The starting design is a 93-residue minibinder that rests its second and third helices against strands and loops of its target, a fimbrial-type adhesion domain-containing protein from Gammaproteobacteria.

Target sequence: MEFEMKKNLLSIIVLSTFFLSAQSNAIEHTEKNVGTITINGSVTANPTCQLQDIQPVLLPPVQASNFGDDRIAKTDAQPLFIQFSNCNDSIANIQLKIPKQAKRLLKNQVENSSNVDIAIFDANKNIIDLSNEKPKEFNLNIDSDTKTADFSFEINYMKPNGLDATPGLVKSSLAFDVIYSDVVVD

Starting binder: SSGLTDEEVLAVFRREAAEVVEEYAGESHSIMMQQLAMRVQGVLSNFAIFVKHQKRLIKTWLDFQAGKLSADEAVDKLVATLFEAYQEQEAQQ

This is the structural model for those sequences.
């Protein structure tokens, strides 16, 4: 624990309390061992949150002809939730950081398949620009009462500009890192 | 809009909430939210309004998992929240 102050004055913040554990991936659940007691723990350099399990999102099939003038598939967008809980009390803000995409879209990863990619939308149906590694929509202040941050998006197919959609499988993924901060963002 | 009466909408929400409570009782609130949103989107299609109520849905689920609510009580609270969201959606257009 990194620390400049007296023992009983931990009420004074701020600057940083660090634990030596490396930046971790998503928080790992420890499984119980029957007949063996395992004591796992960490002393982390930085406080973290616990990423909740994320289900794969399945988009309904769409015919290649069934795209709107906005290039969005004429099917129901599907929800995508990325949720964090049990945030340490010192965390005030969470930012998802993604690899920059060449376009504003998640590329279809299936080789020799559909030319359709995946758009991610905020709750108000605005497309999130994935060519930015830190989209503003990927930033939330932690709810101080619940110690949670709940990212809520929708996804849908999007065809290339100026081209007809081609048939085929579509599969994309979103990789992200998490940046924790002790300061709220306005 | 769904073209359904309020009674029909409540019946859909009760069926779907009950199935989520039964099938996913041991799962995280993230899985519950995913399932609930997908199952009701035919009736409650305005995602912004659905998300506006997510804290209440999540609290109901956490209280259910903590044993503070029975399954029936959890379903009742989920349905009440969904219907409030639906009424909001219908009032907008």
């Amino acid at each position: 624990m990194e620390f400049e102050m007296k023992k009983n004055l931990l009420s004074i913040i701020v600057l940083s309390t660090f634990f030596l554990s490396a930046q971790s991936n998503a928080i790992e659940h420890t499984e119980k061992n029957v007949g063996t007691i395992t004591i796992n723990g960490s002393v982390t350099a930085n406080p973290t949150c616990q990423l909740q399990d994320i289900q794969p999102v399945l988009l309904p099939p769409v015919q290649a002809s069934n795209f709107g003038d906005d290039r969005i598939a004429k099917t129901d967008a599907q929800p995508l939730f990325i949720q964090f809980s049990n945030c340490n009390d010192s965390i005030a803000n969470i930012q998802l950081k993604i690899p920059k995409q060449a376009k504003r879209l998640l590329k279809n990863q299936v080789e020799n398949s559909s030319n359709v990619d995946i758009a991610i939308f905020d709750a108000n149906k605005n497309i999130i620009d994935l060519s930015n590694e830190k989209p503003k929509e990927f930033n939330l202040n932690i709810d101080s009462d619940t110690k949670t941050a709940d990212f809520s998006f929708e996804i849908n197919y999007m065809k290339p500009n100026g081209l007809d959609a081609t048939p085929g499988l579509v599969k994309s993924s979103l990789a992200f890192d998490v940046i924790y901060s002790d300061v709220v963002v306005d | 809009s769904s073209g359904l009466t309020d009674e029909e909408v409540l019946a859909v929400f009760r069926r779907e909430a009950a199935e989520v409570v039964e099938e996913y009782a041991g799962e995280s609130h993230s899985i519950m939210m995913q399932q609930l949103a997908m199952r009701v989107q035919g009736v409650l299609s305005n995602f912004a309004i659905f998300v506006k109520h997510q804290k209440r849905l999540i609290k109901t689920w956490l209280d259910f998992q903590a044993g503070k609510l029975s399954a029936d009580e959890a379903v009742d609270k989920l349905v009440a929240t969904l219907f409030e969201a639906y009424q909001e959606q219908e009032a907008q257009q």

Helix 2 runs from target Q52 and Q83, past F81 and P79, to Q78. From helix 3, binder F47 reaches into a patch formed by target P79, F81, A123, S152, F153 and E154. This design is the first reference, the running best from which each mutant is made and against which it is judged. However plausible, the structures and binding effects described here are computed, not measured.

## Mutant 1: S28N and F47Q

With S28N and F47Q, computed binding goes down sharply. In the reference, binder S28 only grazes the target, while F47 lies against target P79, F81 and F153. Replacing that ring with a polar amide is the likelier cause, although the mutant has no reliable pose to inspect.

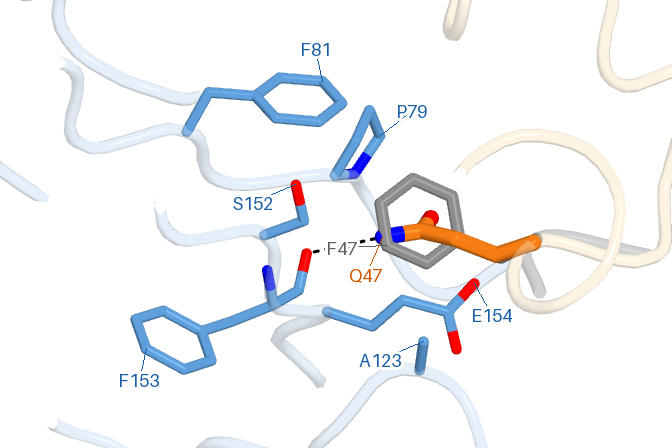
F47Q, with the old side chain gray, the new one orange, and target P79, F81, A123, S152, F153 and E154 blue. Dashes in these pictures mark polar contacts in a single prediction; a bond that most other predictions lack is treated as absent in the text.

## Mutant 2: S30L and A48F

The pair S30L and A48F is expected to hurt. Leucine gives up serine's hydrogen bond to the target D53 backbone and reaches I54 and F81. The new phenylalanine extends beyond target A123 to neighbors including charged D122, K125 and E154, while binder Q34 loses its hold on target P79. The added bulk may shift the helices unfavorably.

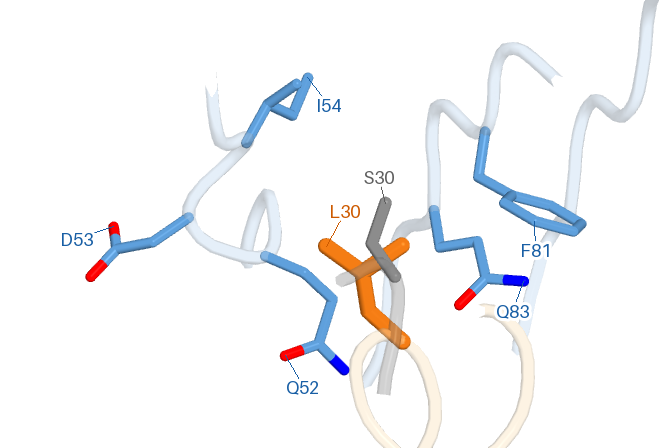
S30L beside target Q52, D53, I54, F81 and Q83.

## Mutant 3: M38Q

M38Q leaves computed binding about level. Glutamine preserves methionine's contact with target P79 and adds a hydrogen bond to Q78. That bond may merely repay the cost of taking polar groups out of water. The mutation is not kept.

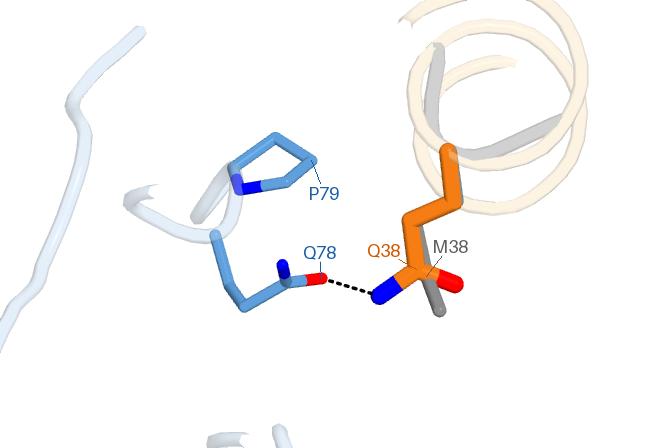
M38Q near target Q78 and P79, with the old binder laid onto the new pose.

## Mutant 4: H29Q and F47H

Combining H29Q with F47H brings a predicted loss. Glutamine touches target Q52 and Q83 just as binder H29 does. At position 47, histidine retains target F81, A123 and E154 but lets go of P79, S152 and F153, suggesting that a smaller, more polar ring fills this patch poorly.

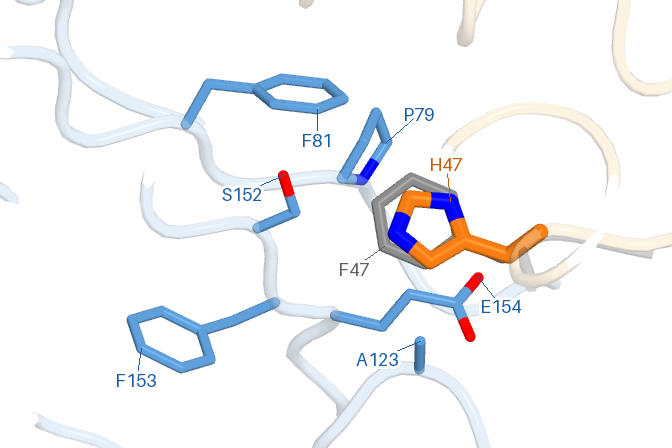
F47H among target P79, F81, A123, S152, F153 and E154.

## Mutant 5: S30M and I31V

S30M and I31V together make little predicted difference. Methionine trades the hydrogen bond to the target D53 backbone for broader packing that includes I54 and F81, while the shorter valine nearly loses target Q55. The effects may cancel, or each may be small. The reference stands.

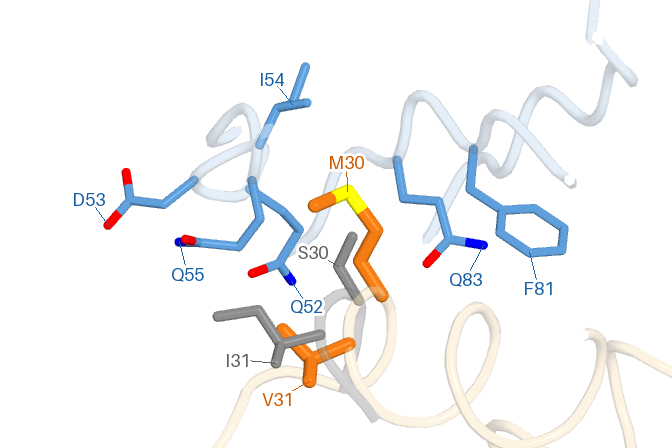
S30M and I31V with target Q52, D53, I54, Q55, F81 and Q83.

## Mutant 6: Q41N and V51N

The mutant carrying Q41N and V51N is predicted to bind far more weakly. In the reference, binder Q41 hydrogen-bonds to target Q78 and the A77 backbone, and V51 rests on target S152. Asparagine may be too short at the first site and too polar at the second, but no dependable complex emerges to support either idea.

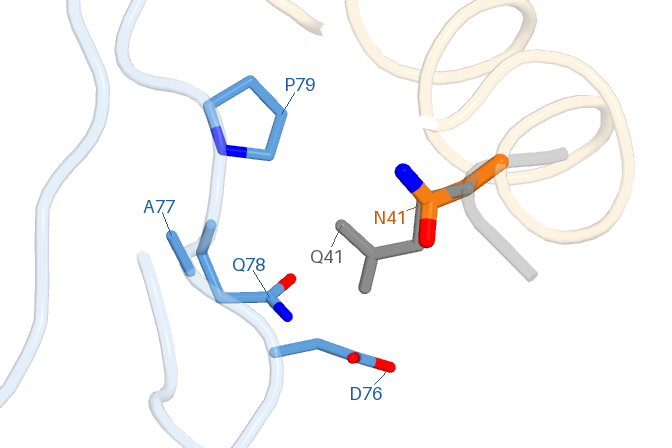
Q41N beside target D76, A77, Q78 and P79.

## Mutant 7: M33T and M38Y

With M33T and M38Y, computed binding goes up. Threonine keeps methionine's contact with target F81 and adds a hydrogen bond to Q83; its methyl and hydroxyl groups seem suited to a site between a ring and an amide. Tyrosine leaves target P79 and finds no lasting partner, while binder H29 gains target T148 and a hydrogen bond to D150. Neither mutation is tested alone, and both pass into the new reference.

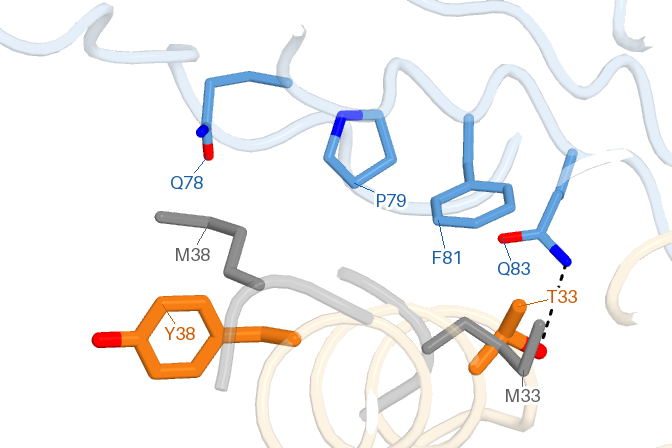
M33T and M38Y with target Q78, P79, F81 and Q83.

## Mutant 8: A37G and F47R

A37G with F47R is expected to hurt badly. Glycine removes a methyl group that touches target F81 and tends to loosen helices. Arginine puts a charge where phenylalanine meets a largely nonpolar patch. Either could explain why the binder no longer finds a convincing placement.

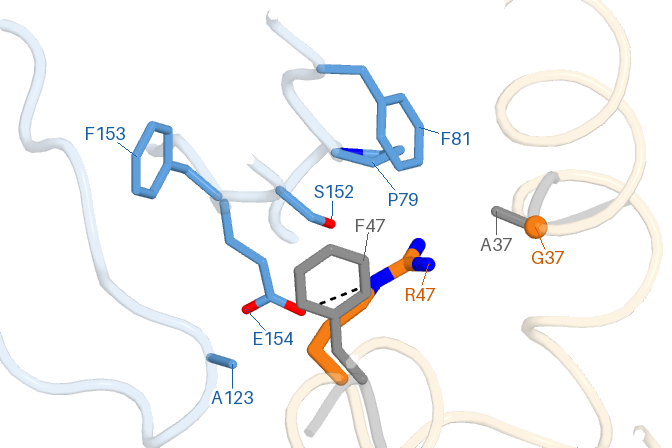
F47R and A37G with target P79, F81, A123, S152, F153 and E154.

## Mutant 9: S30V and Q54N

S30V and Q54N produce a large predicted loss. Valine lacks the hydroxyl that binder S30 now offers to target Q83, and asparagine may fall short of target S152, the hydrogen-bond partner of binder Q54. Both helices could thus lose a polar link, though the mutant's pose is too uncertain to tell.

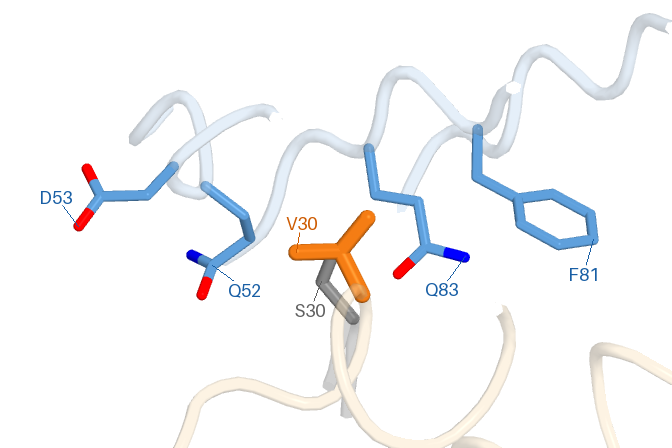
S30V beside target Q52, D53, F81 and Q83.

## Mutant 10: S30F and F47L

When S30F accompanies F47L, computed binding goes down steeply. A bulky ring replaces the serine next to target Q52 and Q83, while leucine takes away the flat surface facing target F81 and F153. No trustworthy pose results. Hydrophobicity alone may be insufficient at position 47, but crowding at position 30 could also be responsible.

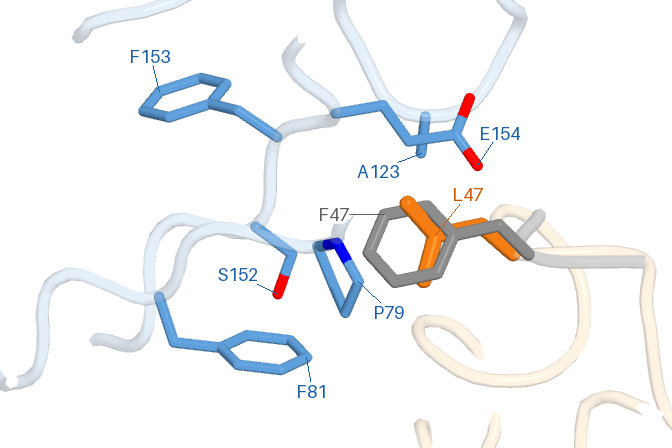
F47L among target P79, F81, A123, S152, F153 and E154.

## Mutant 11: A37S and Q41K

The combination of A37S and Q41K is expected to help. Serine stays small and maintains alanine's contact with target F81. Binder Q41 has no stable partner in this reference, whereas lysine hydrogen-bonds to the target A77 backbone, perhaps through its longer reach. The credit cannot be divided, and both mutations join the reference.

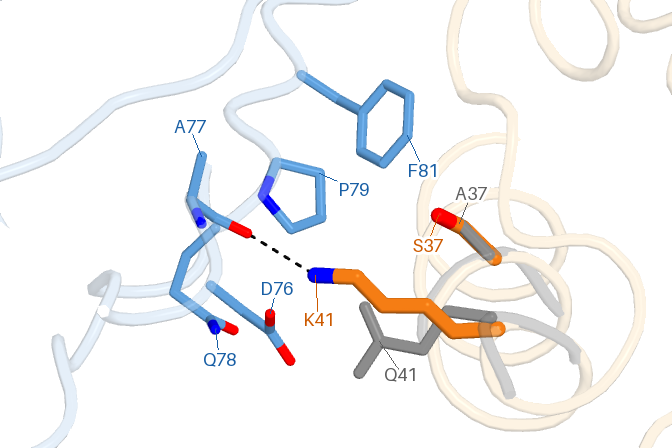
A37S and Q41K with target D76, A77, Q78, P79 and F81.

## Mutant 12: Q34L and A48K

After Q34L and A48K, predicted binding is essentially unchanged. Leucine meets target Q55 and F81 as glutamine does. Lysine keeps alanine's contact with target A123 and adds a hydrogen bond to N124, but binder H29 and S30 exchange some partners, possibly offsetting any benefit. Neither mutation is retained.

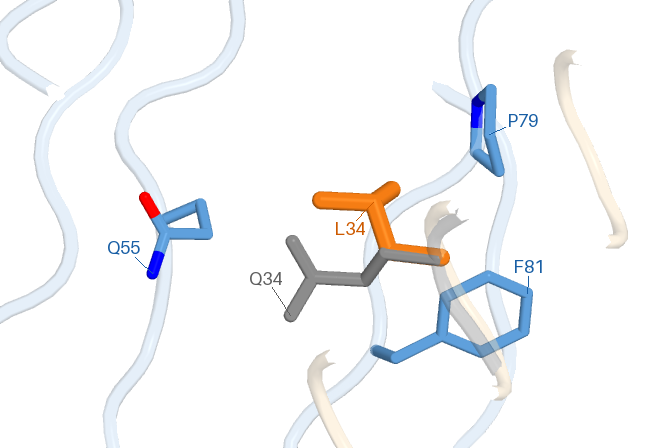
Q34L near target Q55, P79 and F81, with the old binder laid onto the new pose.

## Mutant 13: S30V

With S30V alone, the design is predicted to bind more weakly. Valine still touches target Q52 and Q83, but can hydrogen-bond to Q83 only through its own backbone. Binder H29 moves from target S85 toward Q83, and binder T33 loses its packing against Q83. Branching close to the backbone may disturb the fit of these neighbors.

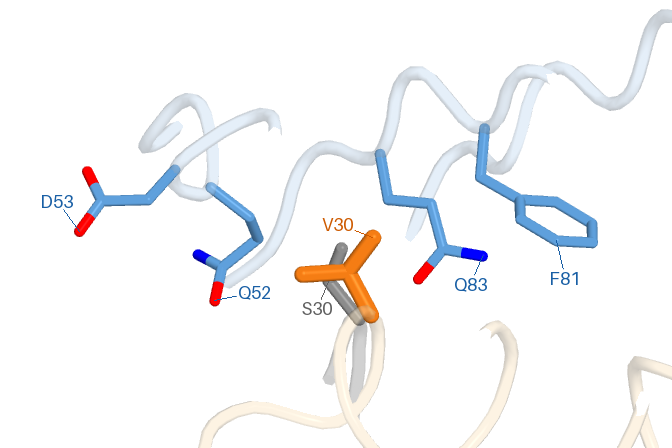
S30V with target Q52, D53, F81 and Q83.

## Mutant 14: H29F and K41Q

H29F and the reversion K41Q give a heavy predicted loss. Phenylalanine lies against target Q52, Q83 and S85, giving up histidine's contact with T148 and its hydrogen bond to D150. Glutamine keeps the bond to the target A77 backbone and adds one to Q78. The contacts point toward position 29, though the loss of lysine's charge may contribute.

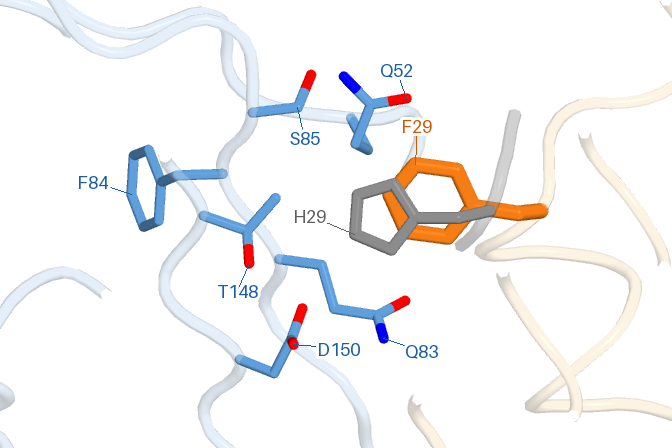
H29F among target Q52, Q83, F84, S85, T148 and D150.

## Mutant 15: S30A

The single mutation S30A yields a predicted gain and enters the reference. Alanine remains against target Q52 and Q83 without serine's hydrogen bond. Binder Q34 now bonds to target Q83, binder S28 bonds to target Q52, and binder I58 reaches target T146. A compact, helix-favoring residue may let its neighbors supply the polar contacts instead.

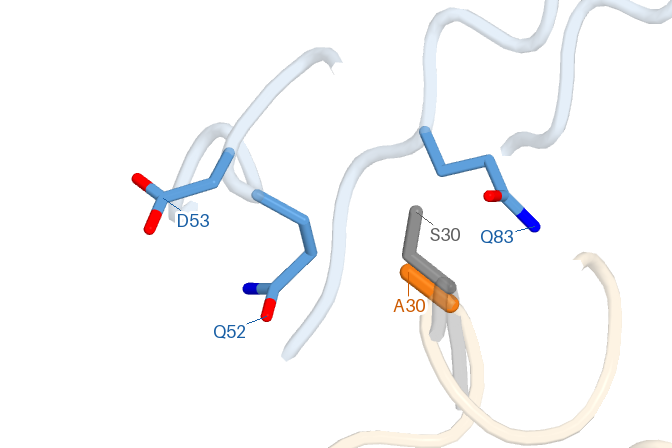
S30A beside target Q52, D53 and Q83.

## Mutant 16: S28N and V51S

S28N paired with V51S is expected to hurt greatly. Asparagine preserves the hydrogen bond to target Q52, but serine scarcely reaches target S152, where valine covers both A123 and S152. Binder T33 and S37 also lose target F81, and binder F47 loses target A123. Valine may therefore support the surrounding packing, although its effect is not isolated.

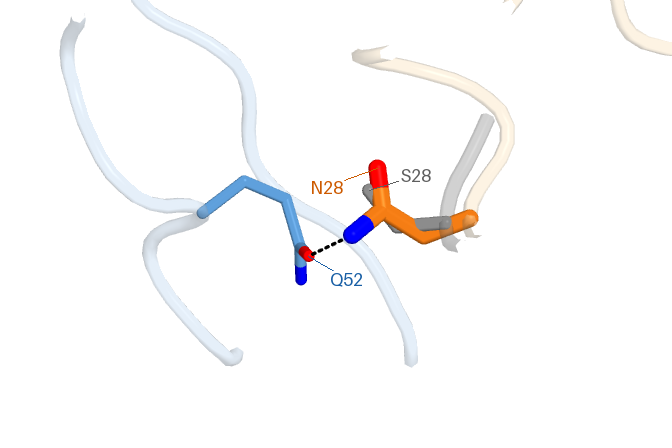
S28N beside target Q52.

## The final design

Mutant 15 is the best overall and is predicted to bind far more tightly than the start. It carries S30A, M33T, A37S, M38Y and Q41K.

Final binder: SSGLTDEEVLAVFRREAAEVVEEYAGESHAIMTQQLSYRVKGVLSNFAIFVKHQKRLIKTWLDFQAGKLSADEAVDKLVATLFEAYQEQEAQQ

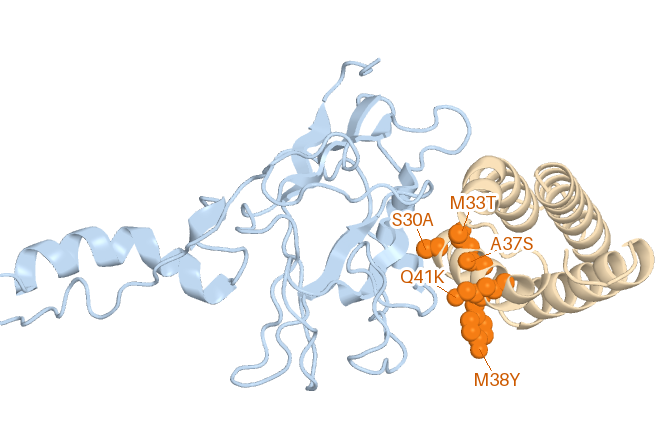
The final complex, with the target pale blue, the binder pale orange and side chains that differ from the start as orange spheres.

## What the target asks of a binder

The predictions favor a nonpolar center, with binder F47 against target P79, F81 and F153, and binder V51 on target A123 and S152. Every mutant altering either position fares worse, though each carries a second mutation. Further along helix 3, Q54 hydrogen-bonds to target S152, and binder I58, K59 and L62 gather around target T146.

On helix 2, they favor compact or polar side chains: H29 to bond with target D150, A30 beside target Q52, T33 and Q34 to span target F81 and Q83, and a small residue at position 37. Binder Y38 and K41 make no steady contact in the final complex, so their roles remain uncertain.

The changes to avoid are replacing F47, making position 51 polar, putting valine at position 30 and, less certainly, removing the hydrogen-bonding group at position 29. Extra hydrogen bonds from positions 38 and 48 come with no predicted gain in the mutants tried.